# Side-chain substitutions in a nanobody against a bacterial four helix bundle

An aspartate near the amino terminus stood out in the site on this target, a bacterial four helix bundle protein. Both CDR1 and CDR3 of the starting nanobody met it, and CDR1 placed a like charge beside it.

Target sequence: MYDLEQRTLEFTKKINRYVSSLPKNISNMENGKQLIRSGGSVGANYREANDNLGKNDFLMRIKISRKEAKETIFWLELTEPLQENIPIKQNLLQEAEELMKIFSAILKNSK

Starting binder: QLQLVESGGGLVQPGGSLRLSCEASGFTVRNYDIYWYRQAPGKQRELVAFILTNGAIYYADSVKGRFTISRDNAKNTVYLQMNSLRPEDTAIYYCAKSASGSSTGLYYWGKGTPVTVSS

This is the structural model for those sequences.
């Protein structure tokens, strides 16, 4: 899935940039670490799905990518950006939700 | 240069039908995931439907059963057939391609085609 590899990579890059922009307090630092991990895992597991060892491995990797997108929503919600960056947070939340819908469609289409 | 051109919008009464077209140039539509979004004035964009390269299809709950997405590779076009239209379907409709092959990582967006559903 060539397009989705690039889309998830750009998602990860935007997450990293967003975390770098967070005010540095204890909660933002700790939640930001989790956000970077979960955001990166979305694309990494999708790339692993494209190099799968069989259909069961593919489906497992897609399920993990969807789970990591859902987890990314949780960590995004816990971060407190500067007011000027609230629209960036909302755009990332929407992208994570759309990625979950895409992974769900892939799972439904795979038989 | 890569382009997406939407067409087929217009004014229609509730219960009517429209077929939107998303014609691609500069790339082969079969090789990319194609998405339909809509945006009403003052509202956030909404994902309406998509068709992935592997044939997987999605419809938003608000349009499921009324809208149908299809791909015509010979015409390099993706269609959105919209039946049983309702006033809440009023929006500008955009097709988008994921950013593969783009330096910005953004989706290529068409200019949009307005759809108005009013009694």
């Amino acid at each position: 899935m060539y397009d989705l590899e690039q889309r998830t990579l750009e998602f990860t890059k935007k997450i990293n940039r967003y975390v770098s922009s967070l005010p540095k307090n204890i909660s933002n630092m700790e939640n930001g670490k989790q956000l970077i991990r979960s955001g990166g895992s979305v694309g990494a597991n999708y790339r692993e799905a494209n190099d799968n060892l069989g259909k069961n491995d593919f489906l497992m990797r897609i399920k993990i990518s969807r789970k990591e997108a859902k987890e990314t929503i949780f960590w995004l919600e816990l971060t407190e950006p500067l007011q000027e960056n609230i629209p960036i947070k909302q755009n990332l939340l929407q992208e994570a939700e759309e990625l979950m819908k895409i992974f769900s469609a892939i799972l439904k289409n795979s038989k | 240069q890569l382009q997406l051109v939407e067409s087929g919008g217009g004014l229609v009464q509730p219960g009517g039908s429209l077929r939107l077209s998303c014609e691609a140039s500069g790339f082969t539509v079969r090789n990319y995931d194609i998405y339909w979004y809509r945006q009403a004035p003052g509202k956030q964009r909404e994902l309406v439907a998509f068709i992935l390269t592997n044939g997987a299809i999605y419809y938003a709950d608000s349009v499921k059963g009324r809208f149908t997405i299809s791909r015509d590779n010979a015409k390099n076009t993706v269609y959105l057939q919209m039946n049983s239209l309702r006033p809440e379907d009023t929006a500008i409709y955009y097709c988008a391609k994921s950013a593969s092959g783009s330096s910005t990582g953004l989706y290529y967006w068409g200019k949009g085609t307005p759809v108005t559903v009013s009694s």

All structures were computed, and the effect of each substitution was inferred from those predictions rather than measured. Numbering runs sequentially along each chain, not by an antibody scheme.

At the start, the binder's CDR1 and CDR3 covered target Asp3 and Arg7. CDR2 lay along the target helix bearing Lys101, Ile102, Ala105, Ile106 and Asn109, while framework residues reached target Gln94 and Glu98. Every substitution was in the binder, and each variant was built on and compared with the baseline, the best design up to that point.

## 1. Tyr58Phe

The predicted grip of the Tyr58Phe variant on the target loosened. Binder Tyr58, in CDR2, had rested against target Lys101, and with phenylalanine no reliable pose emerged. Only the hydroxyl had been removed, which suggested that it mattered, although no hydrogen bond explained why. Tyrosine stayed.

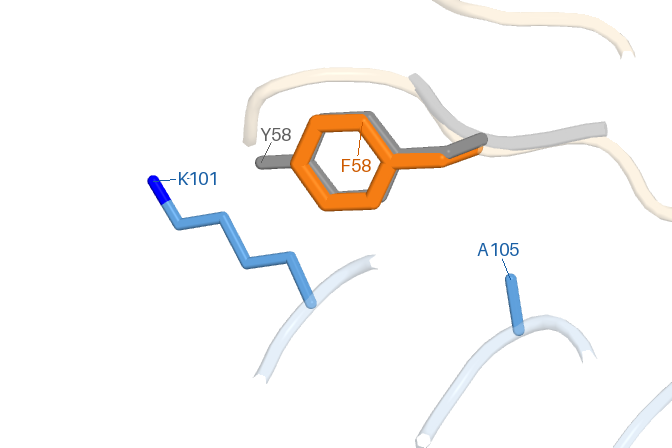
Tyr58Phe near target Lys101 and Ala105, with the old side chain gray, the new one orange and target residues blue. Dashes in these pictures mark polar contacts in a single prediction; the text counts only contacts that most of the models share.

## 2. Tyr107Gly

Computationally, the binder carrying Tyr107Gly bound better than the baseline. The CDR3 tyrosine had hydrogen-bonded to target Arg7 and packed against it, whereas glycine made no lasting contact. Those losses did not explain the gain. The variant became the baseline.

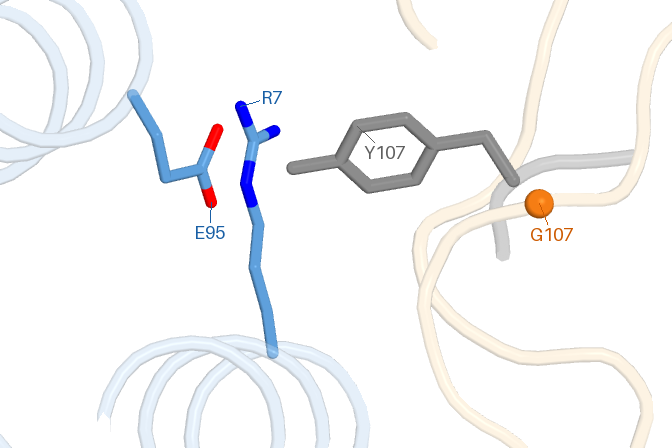
Tyr107Gly with target Arg7 and Glu95.

## 3. Tyr58Asp

Tyr58Asp was evaluated for its effect on binding, and the prediction was strongly unfavorable. A short carboxylate replaced the ring that had lain on target Lys101, and the binder could not be placed with confidence. An opposite charge was apparently no substitute for packing along the lysine, so the substitution was dropped.

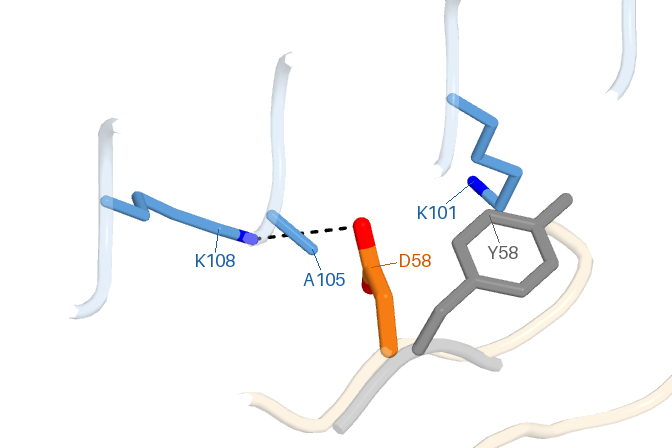
Tyr58Asp with target Lys101, Ala105 and Lys108.

## 4. Thr104Ser

With Thr104Ser included, the binder was expected to track the baseline closely. The CDR3 threonine had only grazed target Glu10, and serine held no steady contact. The pose shifted and binder Tyr35 stopped packing on target Arg7, at no evident net cost. The baseline was unchanged.

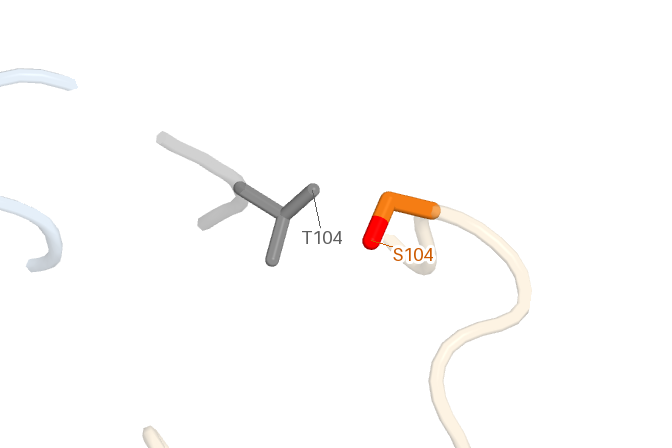
Thr104Ser, with the old binder laid onto the new pose and no target residue close enough to draw.

## 5. Ser98Gly + Gly105Arg

The modelled grip of the Ser98Gly + Gly105Arg variant loosened sharply. In CDR3, Ser98 had hydrogen-bonded to target Asp3 and packed on target Arg7, but glycine merely brushed Asp3. Binder Gly105 had lightly touched target Glu10, and arginine found no stable partner. The pose moved, again taking binder Tyr35 off Arg7. Loss of the serine hydroxyl was a plausible cause, but neither substitution was tested alone. Both were discarded.

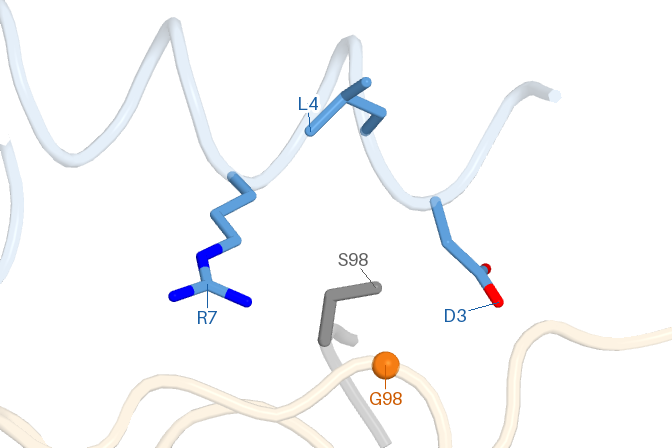
Ser98Gly with target Asp3, Leu4 and Arg7.

## 6. Phe50Met

In the computation, the binder carrying Phe50Met bound far less well than the baseline. Phe50 of CDR2 had spanned target Lys101, Ile102 and Ala105, and methionine gave no dependable pose. Although also hydrophobic, a flexible chain probably could not cover this helical surface as a flat ring did. Phenylalanine was retained.

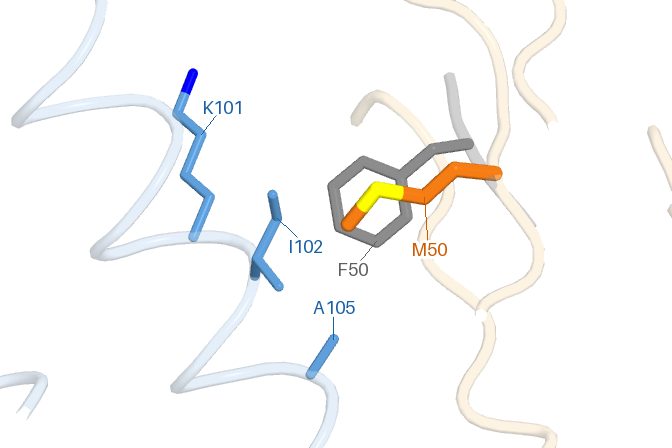
Phe50Met with target Lys101, Ile102 and Ala105.

## 7. Ala56Phe

Ala56Phe was assessed, and the call on predicted binding was strongly unfavorable. The CDR2 alanine had fitted against target Ala105 and Asn109, while phenylalanine left the binder's placement uncertain. The loop likely ran too close to the helix to admit a ring. Alanine stayed.

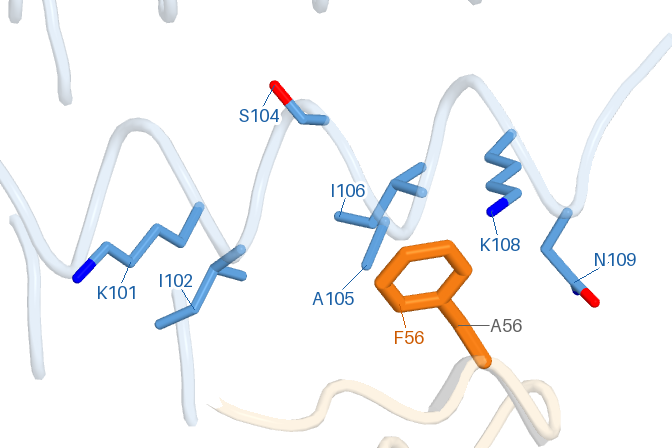
Ala56Phe laid onto the earlier design's pose, with target residues including Ala105, Ile106, Lys108 and Asn109.

## 8. Ser102Thr

With Ser102Thr in place, the binder was predicted to keep pace with the baseline. The CDR3 serine had skimmed target Gln6, and threonine made no persistent contact. This position seemed peripheral, and the substitution was not carried forward.

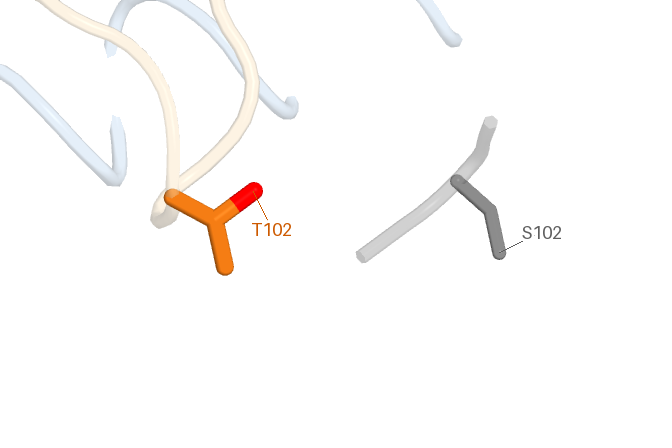
Ser102Thr, with the old binder laid onto the new pose and no target residue near enough to show.

## 9. Tyr32Leu + Gly107Trp

The predicted grip of the Tyr32Leu + Gly107Trp variant tightened. In CDR1, Tyr32 had packed on target Asp3, which leucine scarcely reached. In CDR3, tryptophan packed on target Arg7 where glycine had offered nothing, and a broad indole generally suits an arginine.

Other binder residues closed around target Asp3: Asp33 packed on it, Lys97 formed a salt bridge and Ser100 added a hydrogen bond. The credit could not be divided between the substitutions, and both entered the baseline.

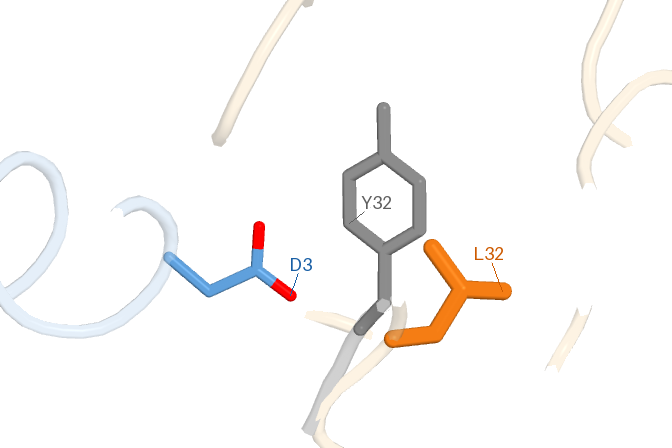
Tyr32Leu with target Asp3.

## 10. Asp33Arg

Computationally, the binder carrying Asp33Arg bound much worse than the baseline. Asp33 of CDR1 had packed on target Asp3 and made a backbone hydrogen bond to it, despite their like charges. Reversing the charge yielded no trustworthy pose, perhaps because the long arginine did not fit. Aspartate was kept.

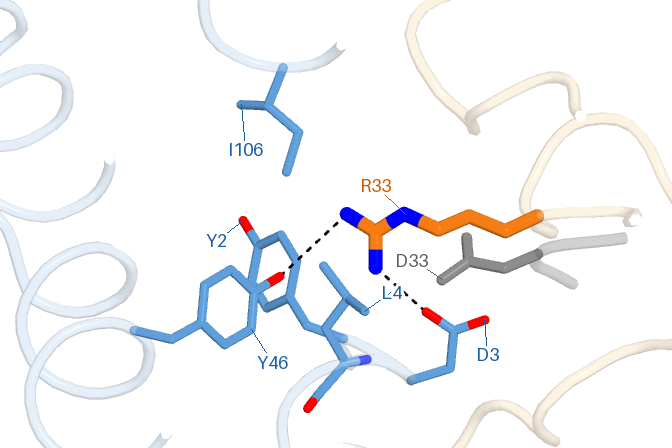
Asp33Arg with target Tyr2, Asp3, Leu4, Tyr46 and Ile106.

## 11. Asn54His + Ser100Arg

Asn54His + Ser100Arg was evaluated, and the computed effect on binding was neutral. In CDR2, histidine preserved the backbone hydrogen bond that Asn54 had made to target Asn109. In CDR3, Ser100 had hydrogen-bonded to and packed on target Asp3. Arginine formed a salt bridge there, packed on both Asp3 and target Met1, and hydrogen-bonded to the Met1 backbone. The richer contacts brought no net gain, and neither substitution was adopted.

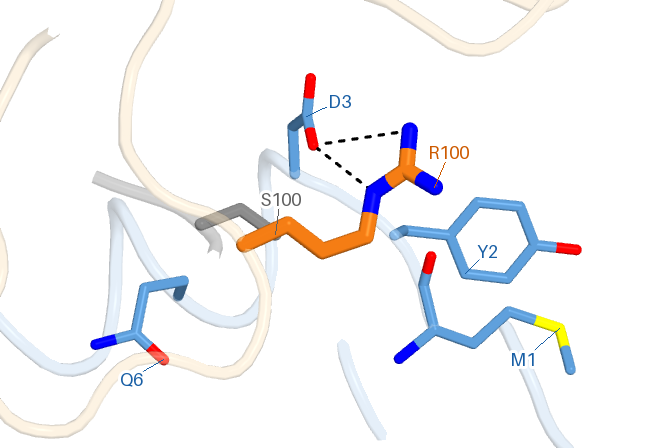
Ser100Arg with target Met1, Tyr2, Asp3 and Gln6.

## 12. Trp107Tyr

With Trp107Tyr included, the binder was expected to underperform the baseline. Tryptophan had lain against target Arg7, but tyrosine now made no steady contact, and binder Ser100 lost its hydrogen bond and packing with target Asp3. Tyrosine had also trailed glycine here, so size alone was no explanation. It may have favored a less suitable CDR3 conformation. Tryptophan remained.

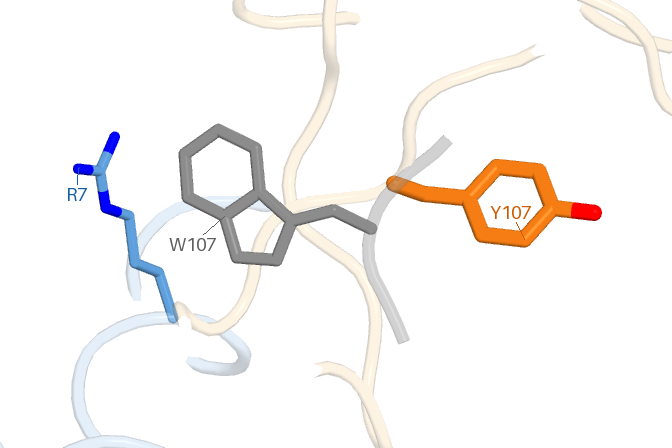
Trp107Tyr with target Arg7.

## 13. Leu52Asp

The modelled grip of the Leu52Asp variant loosened greatly. Leu52 of CDR2 had packed on target Ile106, and aspartate produced no convincing pose. Pressing a carboxylate against an isoleucine would probably strip away its water without supplying a polar partner. Leucine stayed.

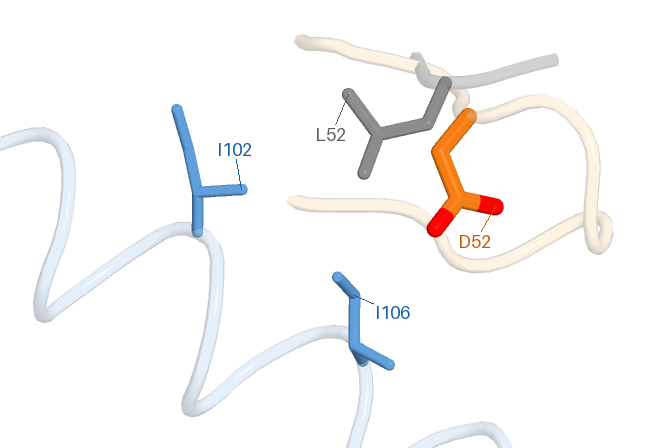
Leu52Asp with target Ile102 and Ile106.

## 14. Ser100Val

In the prediction, the binder carrying Ser100Val bound less well than the baseline. Valine still packed on target Asp3 but could not make the serine's hydrogen bond. This suggested that the carboxylate needed a donor at this CDR3 position, and the variant was set aside.

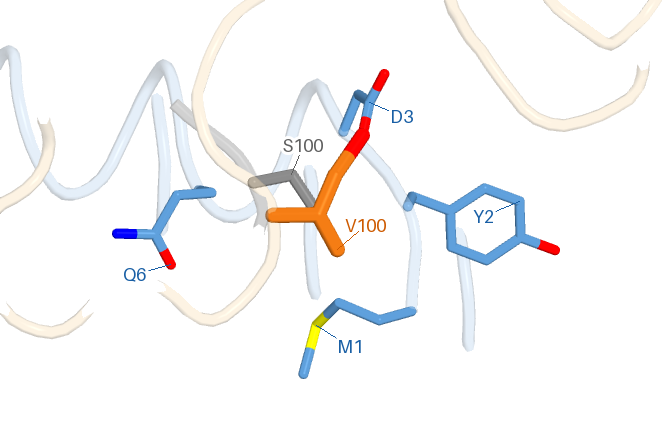
Ser100Val with target Met1, Tyr2, Asp3 and Gln6.

## 15. Tyr58Ser

Tyr58Ser was assessed for binding, and the computed verdict was strongly unfavorable. The tyrosine's packing on target Lys101 gave way to a glancing contact with target Ala105, and added packing of binder Gln44 on target Gln94 did not compensate. Serine and aspartate both cost more than phenylalanine had in an earlier baseline, implying that ring and hydroxyl each contributed. Tyrosine was retained.

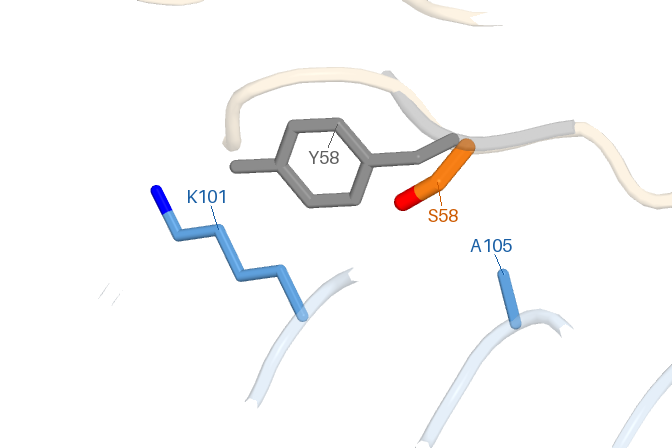
Tyr58Ser with target Lys101 and Ala105.

## 16. Ser100Thr

With Ser100Thr present, the binder was predicted to stay about level with the baseline. Threonine kept both the hydrogen bond and the packing with target Asp3. Since it resembles valine in shape, the comparison pointed to the hydroxyl as the useful feature. The baseline kept serine.

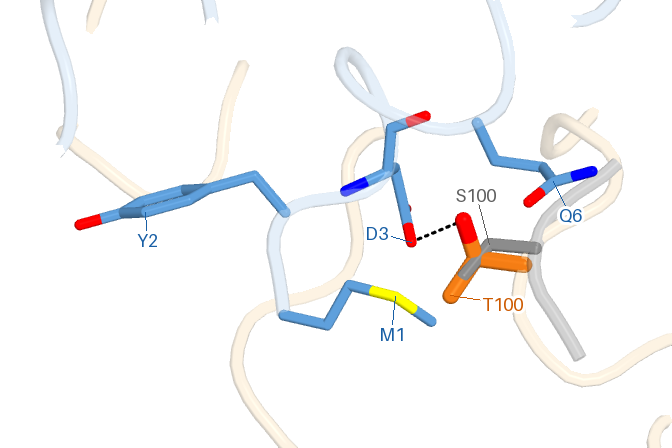
Ser100Thr with target Met1, Tyr2, Asp3 and Gln6.

## 17. Tyr35Arg + Ser100Thr

The predicted grip of the Tyr35Arg + Ser100Thr variant loosened severely. Tyr35 of CDR1 had bridged the site, hydrogen-bonding to target Arg7 and packing on both Arg7 and target Ile102, while binder Ser100 had held target Asp3. The variant could not be positioned reliably. Because Ser100Thr alone was neutral, Tyr35Arg was the likely cause, perhaps by removing the ring and setting a positive charge beside Arg7. The pair was rejected.

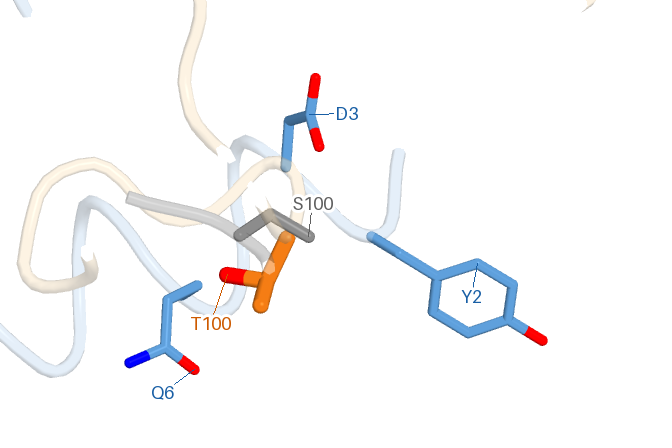
Ser100Thr laid onto the earlier design's pose, with target Tyr2, Asp3 and Gln6.

## 18. Thr53Trp

Computationally, the binder carrying Thr53Trp bound more favorably than the baseline. The CDR2 threonine had made no steady contact, whereas tryptophan reached target Met1, plausibly adding hydrophobic packing at the edge of the site. Binder Asp33 lost its backbone hydrogen bond and packing with target Asp3, so those contacts appeared dispensable. This variant became the baseline.

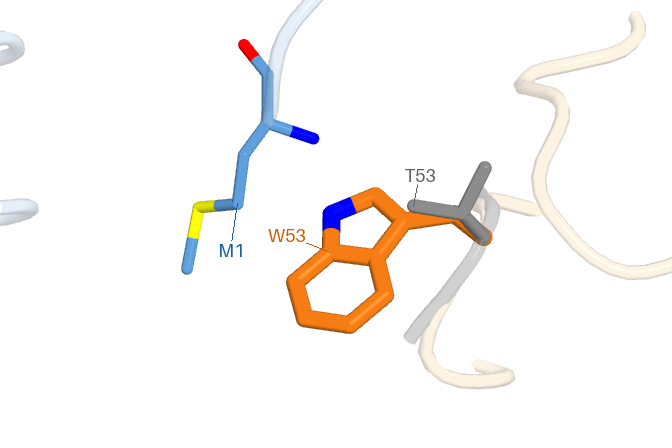
Thr53Trp with target Met1.

## 19. Phe50Leu + Gly101Phe

Phe50Leu + Gly101Phe was evaluated, and the predicted effect on binding was strongly unfavorable. Binder Phe50 had covered target Lys101, Ile102 and Ala105, while Gly101 of CDR3 had no regular partner. No credible pose was found for the variant. Loss of the ring at position 50 would agree with Phe50Met, but the new bulk in CDR3 could also have contributed. Neither was kept.

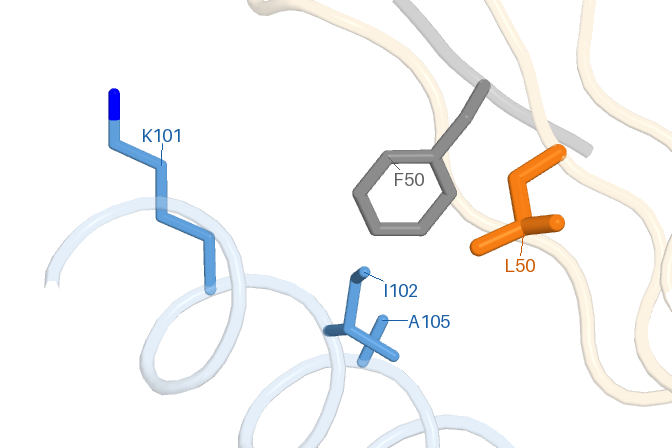
Phe50Leu with target Lys101, Ile102 and Ala105.

## The final design and what the target wanted

The best design came from variant 18 and differed from the start by Tyr32Leu + Thr53Trp + Tyr107Trp. It was predicted to bind far better than the starting nanobody, with a confidently modelled interface.

Final binder: QLQLVESGGGLVQPGGSLRLSCEASGFTVRNLDIYWYRQAPGKQRELVAFILWNGAIYYADSVKGRFTISRDNAKNTVYLQMNSLRPEDTAIYYCAKSASGSSTGLWYWGKGTPVTVSS

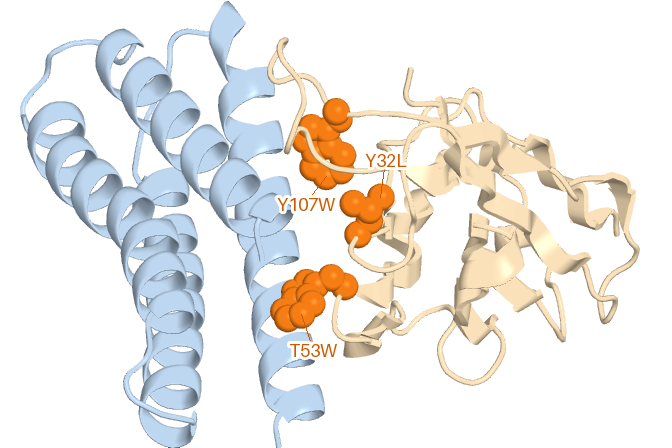
The whole final complex, with the target pale blue, the binder pale orange and side chains that differ from the start as orange spheres.

The predictions favored a closely fitted surface along the target helix from Lys101 to Asn109. On the binder, that meant an aromatic Phe50, a hydrophobic Leu52, a small Ala56 and Tyr58 with both ring and hydroxyl. Binder Tyr35 linked this patch to target Arg7. Framework Tyr37, Gln44, Arg45 and Leu47 held target Gln94 and Glu98, but were never varied.

Near the target's amino terminus, the predictions favored binder Trp53 against Met1, and tryptophan over tyrosine at binder position 107 against Arg7, in a background containing binder Leu32. Target Asp3 was served by a salt bridge from binder Lys97 and a hydrogen-bond donor at position 100, either serine or threonine. Binder positions 102 and 104 tolerated conservative substitutions.

The predictions argued against acidic side chains at binder positions 52 and 58, bulk at 56, valine at 100, arginine at 33 and probably 35, Ser98Gly together with Gly105Arg, and giving up the aromatic rings at 50 and 58.